The target is a four-helix bundle protein from Alcaligenaceae.

Target sequence: MALFTELNIYKTAHELSVLCNRYVATMDRNYRGTIGADMRRDCREIIQRIQIANGRFGNERIAHIEELRWAVGQVEVAARICADRRIRALTPRQQADVILLTQSIGKQSTGWKQQTEKALANPVAKAAGSMRN

Starting nanobody (VHH), numbered sequentially along the chain: QVQLVESGGGLVQAGGSLRLSCAASGRTFSDYAMAWFRQAPGKEREFVAAVDYRGNTDYADSVKGRFTISRDNAKNTVFLQMNSLKPEDTAVYYCAADPGRRVLDKAVLYDYWGQGTQVTVSS

A model of the two together, with the target as the first chain:
């Protein structure tokens, strides 16, 4: 099993976490401890779910991938709210930078889920491999 | 080395109360969701209660109003206060932890588990 830090989805999530932490640090105080704090926690959850999913198989892996996708969606929504003209906790450029990364994680997680579903649907090849162990 | 250790189980008469504790070691869980599940003989493990890192709680319908989950982050401990106990509450109670920020009611989503403590409610 590969270390989770070697996965492309982890590298993208690491970049997202760094970016969000930098942007949240510059937010007005009213947003930093509320929506900003939630963004930082969701970024960390994304990484933690990648680590957990990497060590799981089958339906358990899929369940963790679905929860990381939920956390990705929350970061996206938070970035859109923060960039709303009435809030301005993020600039439009900052929102775009965040969305680029969350969209990349979303695509990679979809591929990871589909790969896992295919492995579940073909248990004969998996069983033969295990017995040769 | 991460451990969750439950304590406080035992035998109690119906209508009585117990307080379960779950002490964590080897890792601080102050920013994790913590939960209690239970498993009666011949049944699947079922959700009882959860608390997120901010103190928001959720309960199974069968225990709502009778059980209270709480946490003490300074002691790295989570509690389950069980009041008005019924024979159907008899089970092994398990403590669990999950890195997500929302409470979750599915056992497969929890990464860390204790070994369980027996609660027996006699009629």
């Amino acid at each position: 099993m590969a270390l989770f830090t070697e996965l492309n989805i982890y590298k993208t999530a690491h970049e997202l976490s760094v970016l969000c932490n930098r942007y949240v640090a510059t937010m007005d105080r009213n947003y930093r401890g509320t929506i900003g704090a939630d963004m930082r926690r969701d970024c960390r959850e994304i990484i933690q779910r990648i680590q957990i999913a990497n060590g799981r198989f089958g339906n358990e892996r899929i369940a963790h991938i679905e929860e990381l996708r939920w956390a990705v969606g929350q970061v996206e929504v938070a970035a859109r709210i923060c960039a709303d003209r009435r809030i301005r906790a993020l600039t439009p450029r900052q929102q775009a930078d965040v969305i680029l990364l969350t969209q990349s994680i979303g695509k990679q997680s979809t591929g990871w889920k589909q790969q896992t579903e295919k492995a579940l649907a073909n248990p004969v090849a998996k069983a033969a491999g295990s017995m040769r162990n | 080395q991460v451990q969750l250790v439950e304590s406080g189980g035992g035998l109690v008469q119906a209508g009585g109360s117990l307080r379960l504790s779950c002490a964590a070691s080897g890792r601080t869980f102050s920013d994790y969701a913590m939960a209690w599940f239970r498993q009666a003989p011949g049944k699947e493990r079922e959700f009882v209660a959860a608390v997120d890192y901010r103190g928001n709680t959720d309960y199974a319908d069968s225990v709502k109003g009778r059980f209270t989950i709480s946490r003490d982050n300074a002691k790295n401990t989570v509690f389950l206060q069980m009041n008005s106990l019924k024979p159907e509450d008899t089970a092994v109670y398990y403590c669990a932890a999950d890195p997500g920020r929302r409470v979750l009611d599915k056992a497969v989503l929890y990464d860390y588990w204790g070994q369980g403590t027996q609660v027996t409610v006699s009629s």

Every structure and outcome below comes from computer modelling rather than measurement.

## Round 1: R102Y

Predicted binding deteriorated after R102Y, which swapped a positive charge in the binder's CDR3 loop for an aromatic ring. Neither the starting design nor this variant could be placed reliably on the target, so there were no contacts to explain the drop. The starting design remained the current lead.

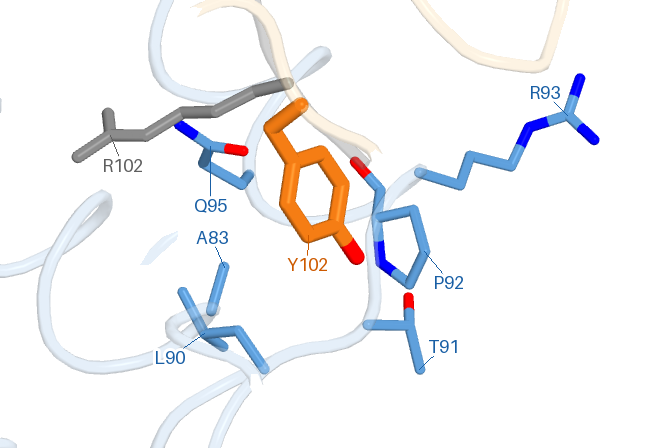
R102Y with the old binder laid onto the new pose, showing the old side chain in gray, the new one in orange, and target residues including P92, R93 and Q95 in blue. Throughout, dashed lines are the polar contacts of just the one model drawn; the description keeps to bonds found in a majority of the models.

## Round 2: G100Y

G100Y reduced the predicted affinity. Putting tyrosine at this CDR3 position added bulk and took away glycine's backbone freedom. With the binding geometry still unresolved, there was no telling whether either mattered, and the glycine stayed.

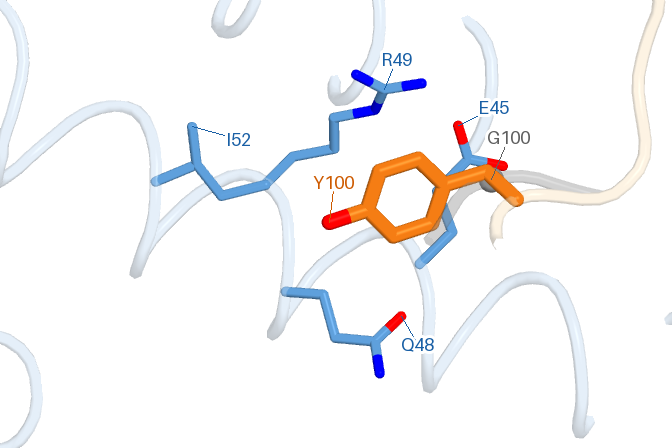
G100Y beside target residues E45, Q48, R49 and I52.

## Round 3: R102P

For the binder carrying R102P, modelled association was less favorable than for the current lead. Proline removed a charge and constrained the CDR3 backbone, but the pose was again too uncertain to point to a cause. The change was dropped.

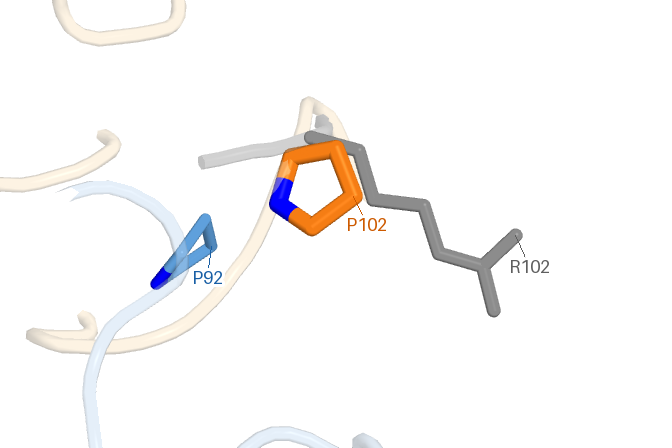
R102P near target residue P92, with the old binder laid onto the new pose.

## Round 4: L104T

The L104T form was predicted to perform far better, and it became the current lead. For the first time, the nanobody settled into a defined position, with its CDR3 reaching target residues such as Q48, I52, E67 and W70.

The binder's new T104 made no consistent contact of its own, so a direct interaction did not explain the gain. Replacing a hydrophobic leucine with a small polar residue may have helped the loop sit against this highly charged surface.

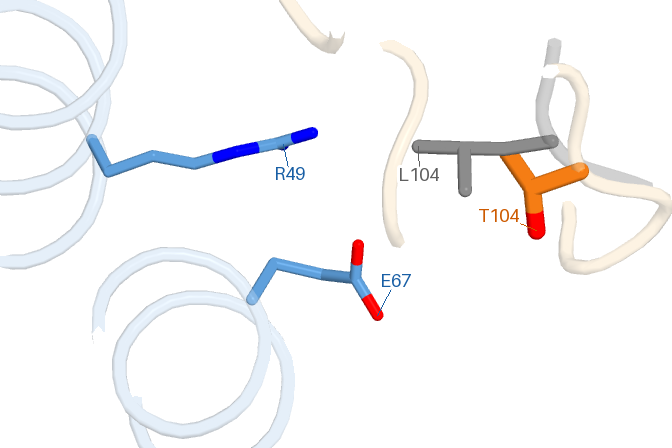
L104T with target residues R49 and E67.

## Round 5: R102Y

Modelling R102Y again, now alongside T104, suggested much poorer binding. In the current lead, the binder's R102 formed a salt bridge with target E67 and lay against target W70. With tyrosine there, the defined pose disappeared.

Arginine suits an acid next to an aromatic ring, since it offers both a positive charge and a flat surface. Tyrosine could plausibly supply only the surface. R102 was retained.

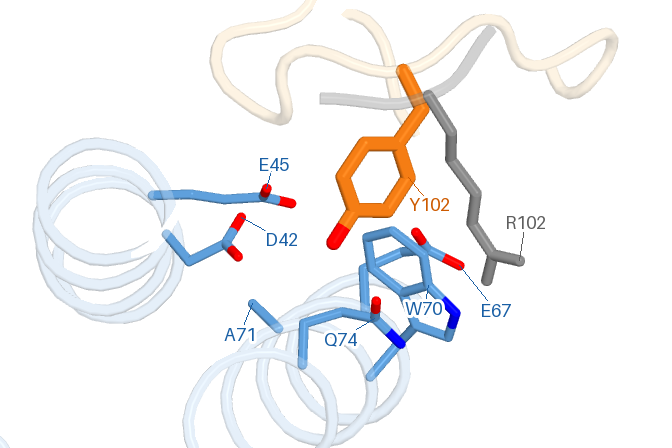
R102Y laid onto the earlier design's pose, with target residues including E67, W70 and Q74.

## Round 6: P99Y + R102I + V108H

Predicted binding deteriorated sharply after P99Y + R102I + V108H. All three CDR3 positions had touched the target: P99 rested against Q48 and I52, R102 engaged E67 and W70, and V108 leaned on E60 while its backbone hydrogen-bonded to H64.

The variant had no dependable pose and was discarded. Two compact side chains had grown and a salt bridge partner had gone, but their separate effects could not be untangled.

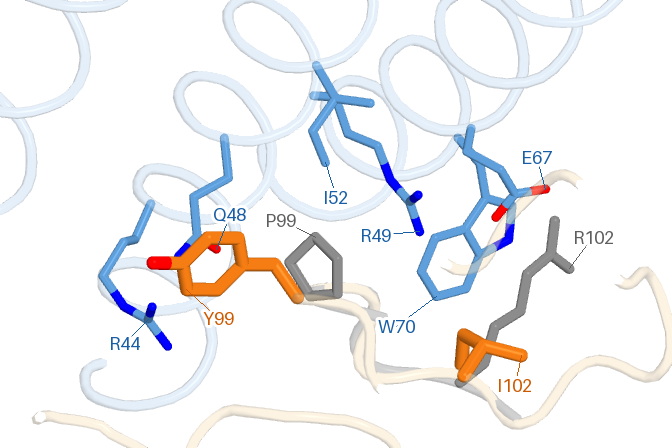
P99Y and R102I laid onto the earlier design's pose, with target residues including Q48, I52, E67 and W70.

## Round 7: D31N + R54D + P99D

Computed affinity fell steeply with D31N + R54D + P99D. In the current lead, CDR1 residue D31 formed a salt bridge with target R44 and a backbone hydrogen bond to target R41. CDR2 residue R54 paired with target D38.

The changes neutralized the first charge, reversed the second, and put an acid where the binder's P99 had met the target's hydrophobic I52. Any of these could have contributed to the pose becoming uncertain, and none was kept.

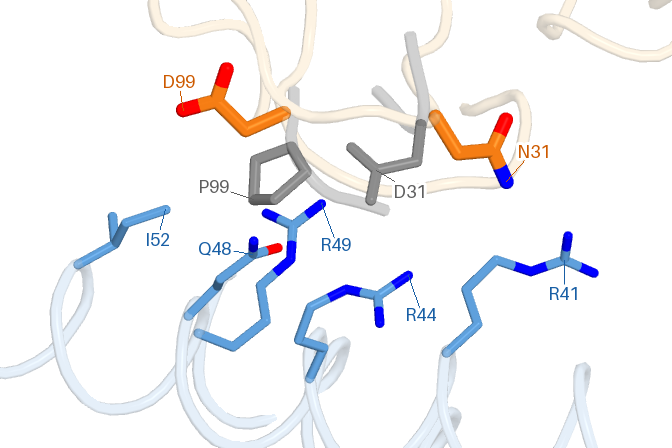
P99D and D31N with target residues R41, R44, Q48, R49 and I52.

## Round 8: R102P

With R102P made on the T104 background, association was predicted to be strongly disfavored. Proline could neither pair with target E67 nor extend toward target W70 as arginine had, and no clear binding arrangement survived. Loop stiffening may have added to the cost, but the shared result with tyrosine pointed to the missing arginine. The current lead stood.

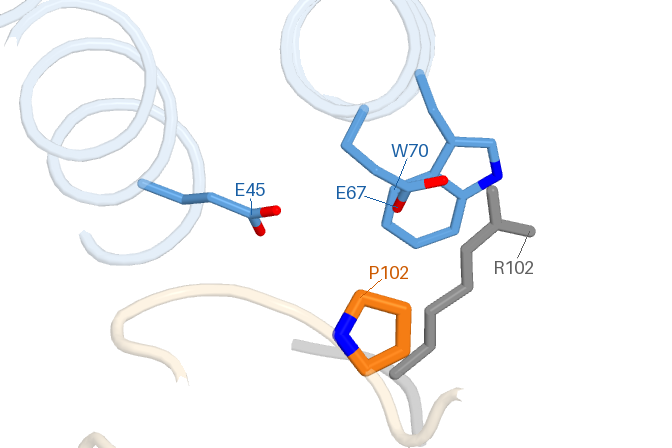
R102P laid onto the earlier design's pose, with target residues E45, E67 and W70.

## Round 9: D31E + R54K + R102Q

The D31E + R54K + R102Q form performed far worse than the current lead in the predictions. The first two changes preserved charge but altered the reach or shape of the side chains paired with target R44 and D38. The third left target E67 with a neutral partner.

The variant could not be positioned reliably and was set aside. Because R102 was replaced too, this did not show whether the two conservative swaps would be tolerated alone.

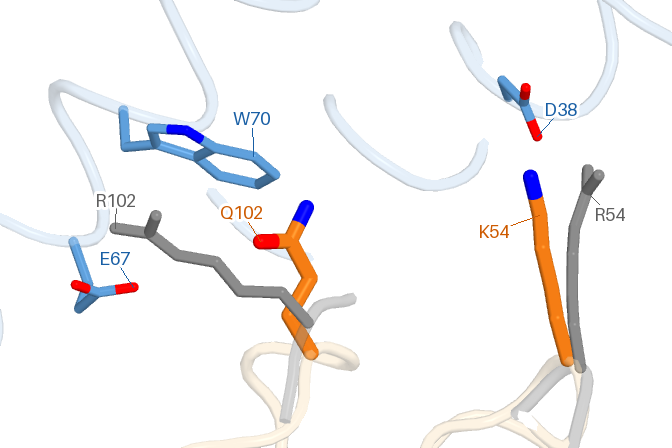
R102Q and R54K laid onto the earlier design's pose, with target residues D38, E67 and W70.

## Round 10: Y32N + R102Y + L109Y

Modelling Y32N + R102Y + L109Y suggested a large loss of binding. The binder's Y32, in CDR1, had hydrogen-bonded to target Q48, while its L109, in CDR3, had nestled against target A63, H64 and E67.

The pose again became uncertain, and the changes were dropped. R102Y had already done this by itself in round 5, so little could be learned about shortening residue 32 or enlarging residue 109.

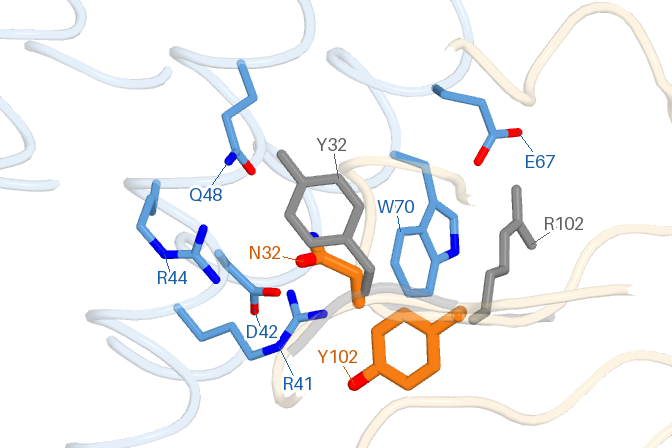
R102Y and Y32N laid onto the earlier design's pose, with target residues including Q48, E67 and W70.

## Round 11: Y32R + Y53L + T104R

Predicted binding improved after Y32R + Y53L + T104R, and this design became the current lead. Where the binder's T104 had lacked a steady partner, R104 lay along target E67 and formed a salt bridge with it. In CDR2, L53 kept the tyrosine's contact with target R41 but gave up its hydrogen bond to D38. In CDR1, R32 only grazed target Q48, losing another hydrogen bond.

Other contacts shifted too. The binder's D31 traded its backbone hydrogen bond to target R41 for a salt bridge, G100 lost its backbone bond to R41, and R101 stopped resting against target D42. Like charges drew close in two places: binder R54 near target R41, and binder D98 near target E45. The new salt bridges may have outweighed these costs, though no single change could be credited.

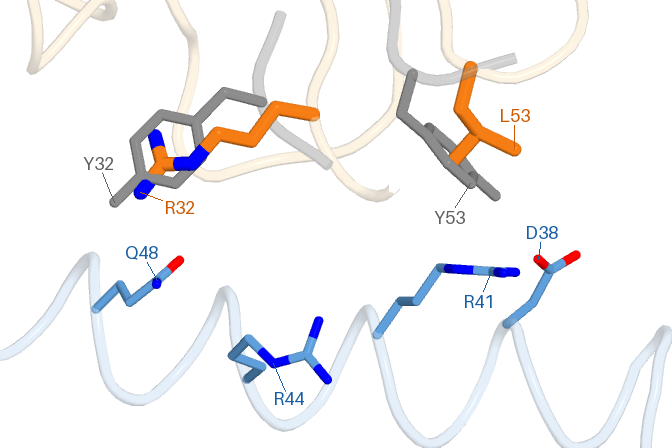
Y53L and Y32R with target residues D38, R41, R44 and Q48.

## Round 12: L53H

Expected affinity was greatly reduced by L53H. Histidine still sat against target R41, as leucine had, so the contacts did not account for the loss. Its small polar ring may have been a poorer match for the arginine than the larger hydrophobic surfaces of leucine or tyrosine. L53 stayed.

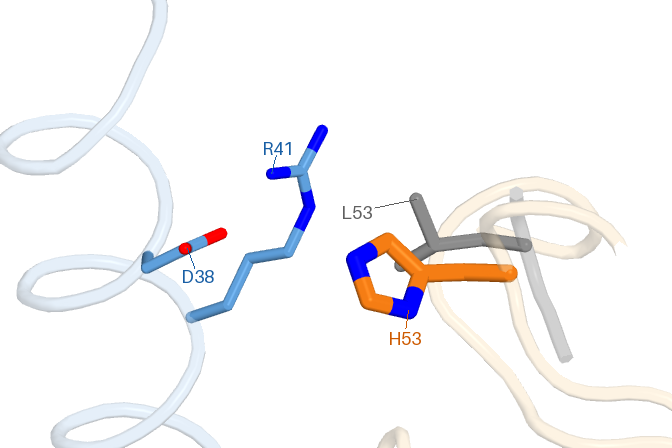
L53H with target residues D38 and R41.

## Round 13: V103P

For the binder carrying V103P, predicted association was weaker than for the current lead. Neither valine nor proline held a lasting target contact at this CDR3 position. Nearby, however, the binder's R101 lost its salt bridge with target D38, while D98 no longer sat close to target E45.

Proline may have reshaped the loop, with the lost salt bridge costing more than the eased repulsion returned. The valine was kept.

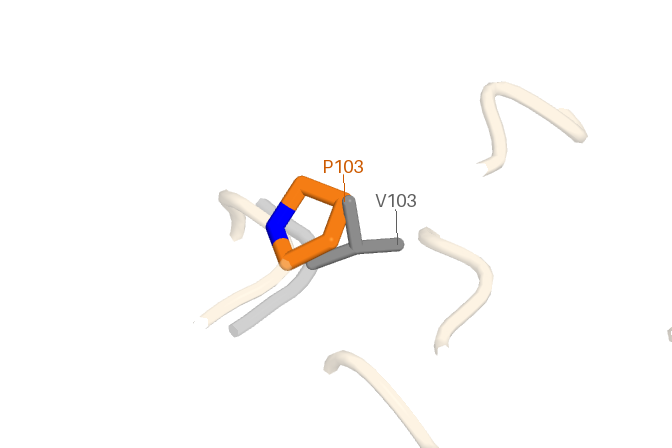
Close-up of V103P, with no target residue near enough to be drawn.

## Round 14: G100Y + R104K + V108N

The G100Y + R104K + V108N form was predicted to fare much worse, and it was not carried forward. The binder's G100 had lightly brushed target E45 and R49, leaving perhaps too little room for a ring. Lysine kept the charge of R104 but lacked the broad tip arginine could offer target E67. Asparagine made the side chain against target E60 polar. With no trustworthy pose for the variant, these remained possible explanations only.

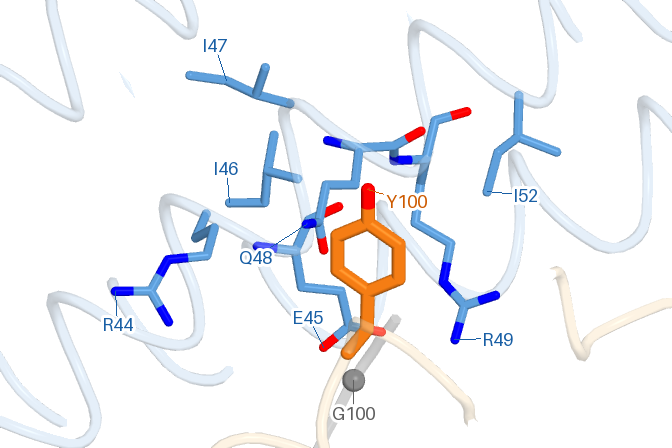
G100Y laid onto the earlier design's pose, with target residues including E45, Q48 and R49.

## Round 15: D98S

Modelling D98S suggested better binding, making it the current lead. The binder's D98, in CDR3, had formed a salt bridge with target R49 but also sat near the negatively charged target E45. Serine hydrogen-bonded to R49 without bringing a charge of its own. Relieving the repulsion was apparently worth more than keeping the salt bridge.

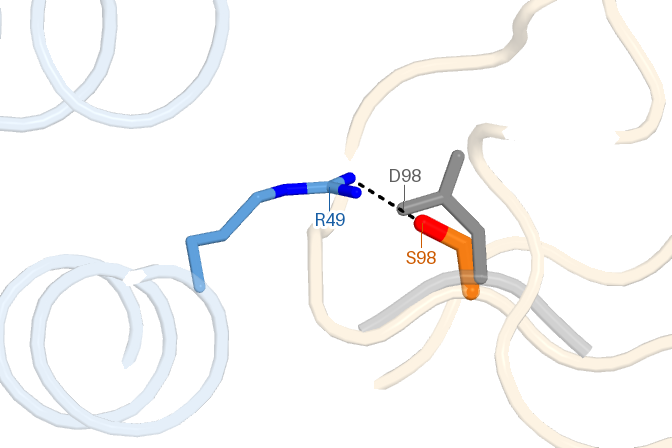
D98S with target residue R49.

## What this target wants from a binder

The best design overall carried Y32R + Y53L + D98S + L104R relative to the start. It had a well-defined modelled interface and was predicted to bind far better.

Final sequence: QVQLVESGGGLVQAGGSLRLSCAASGRTFSDRAMAWFRQAPGKEREFVAAVDLRGNTDYADSVKGRFTISRDNAKNTVFLQMNSLKPEDTAVYYCAASPGRRVRDKAVLYDYWGQGTQVTVSS

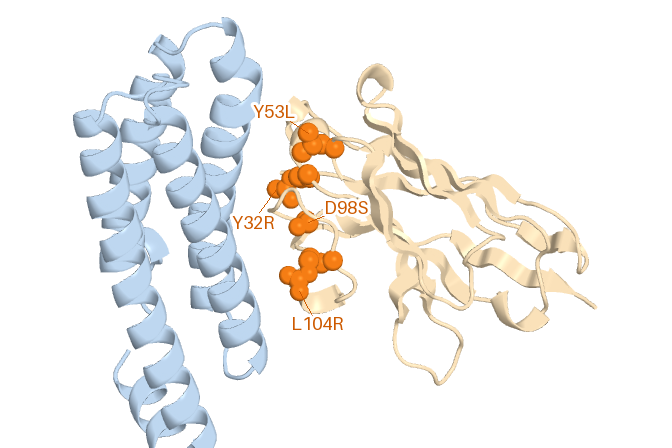
The final complex, with the target in pale blue, the binder in pale orange and the side chains that differ from the start as orange spheres.

The predictions favor charges matched closely to the target's helices. The best-supported choice is arginine at binder position 102, against target E67 and W70, with R104 as a second partner for E67. The binder's R101 pairs with target D38 and D42, its R54 with D38, and its D31 with R41 and R44. At binder position 98, between the opposite charges of target E45 and R49, a small neutral hydrogen-bonding residue is preferred to aspartate.

Hydrophobic side chains fill in around these pairs: binder L53 against target R41, P99 against Q48, R49 and I52, V108 against E60, and L109 against A63 and E67. The backbones of V108 and L109 also hydrogen-bond to target H64 and R49, respectively, and binder D111 rests against target I52. Of these positions, only 53 was changed on its own.

The predictions argue against replacing the binder's R102, or placing histidine at 53, tyrosine at 100 or leucine at 104. They also disfavor proline at 103, where a residue with no steady target contact still appeared to influence how its neighbors met the surface.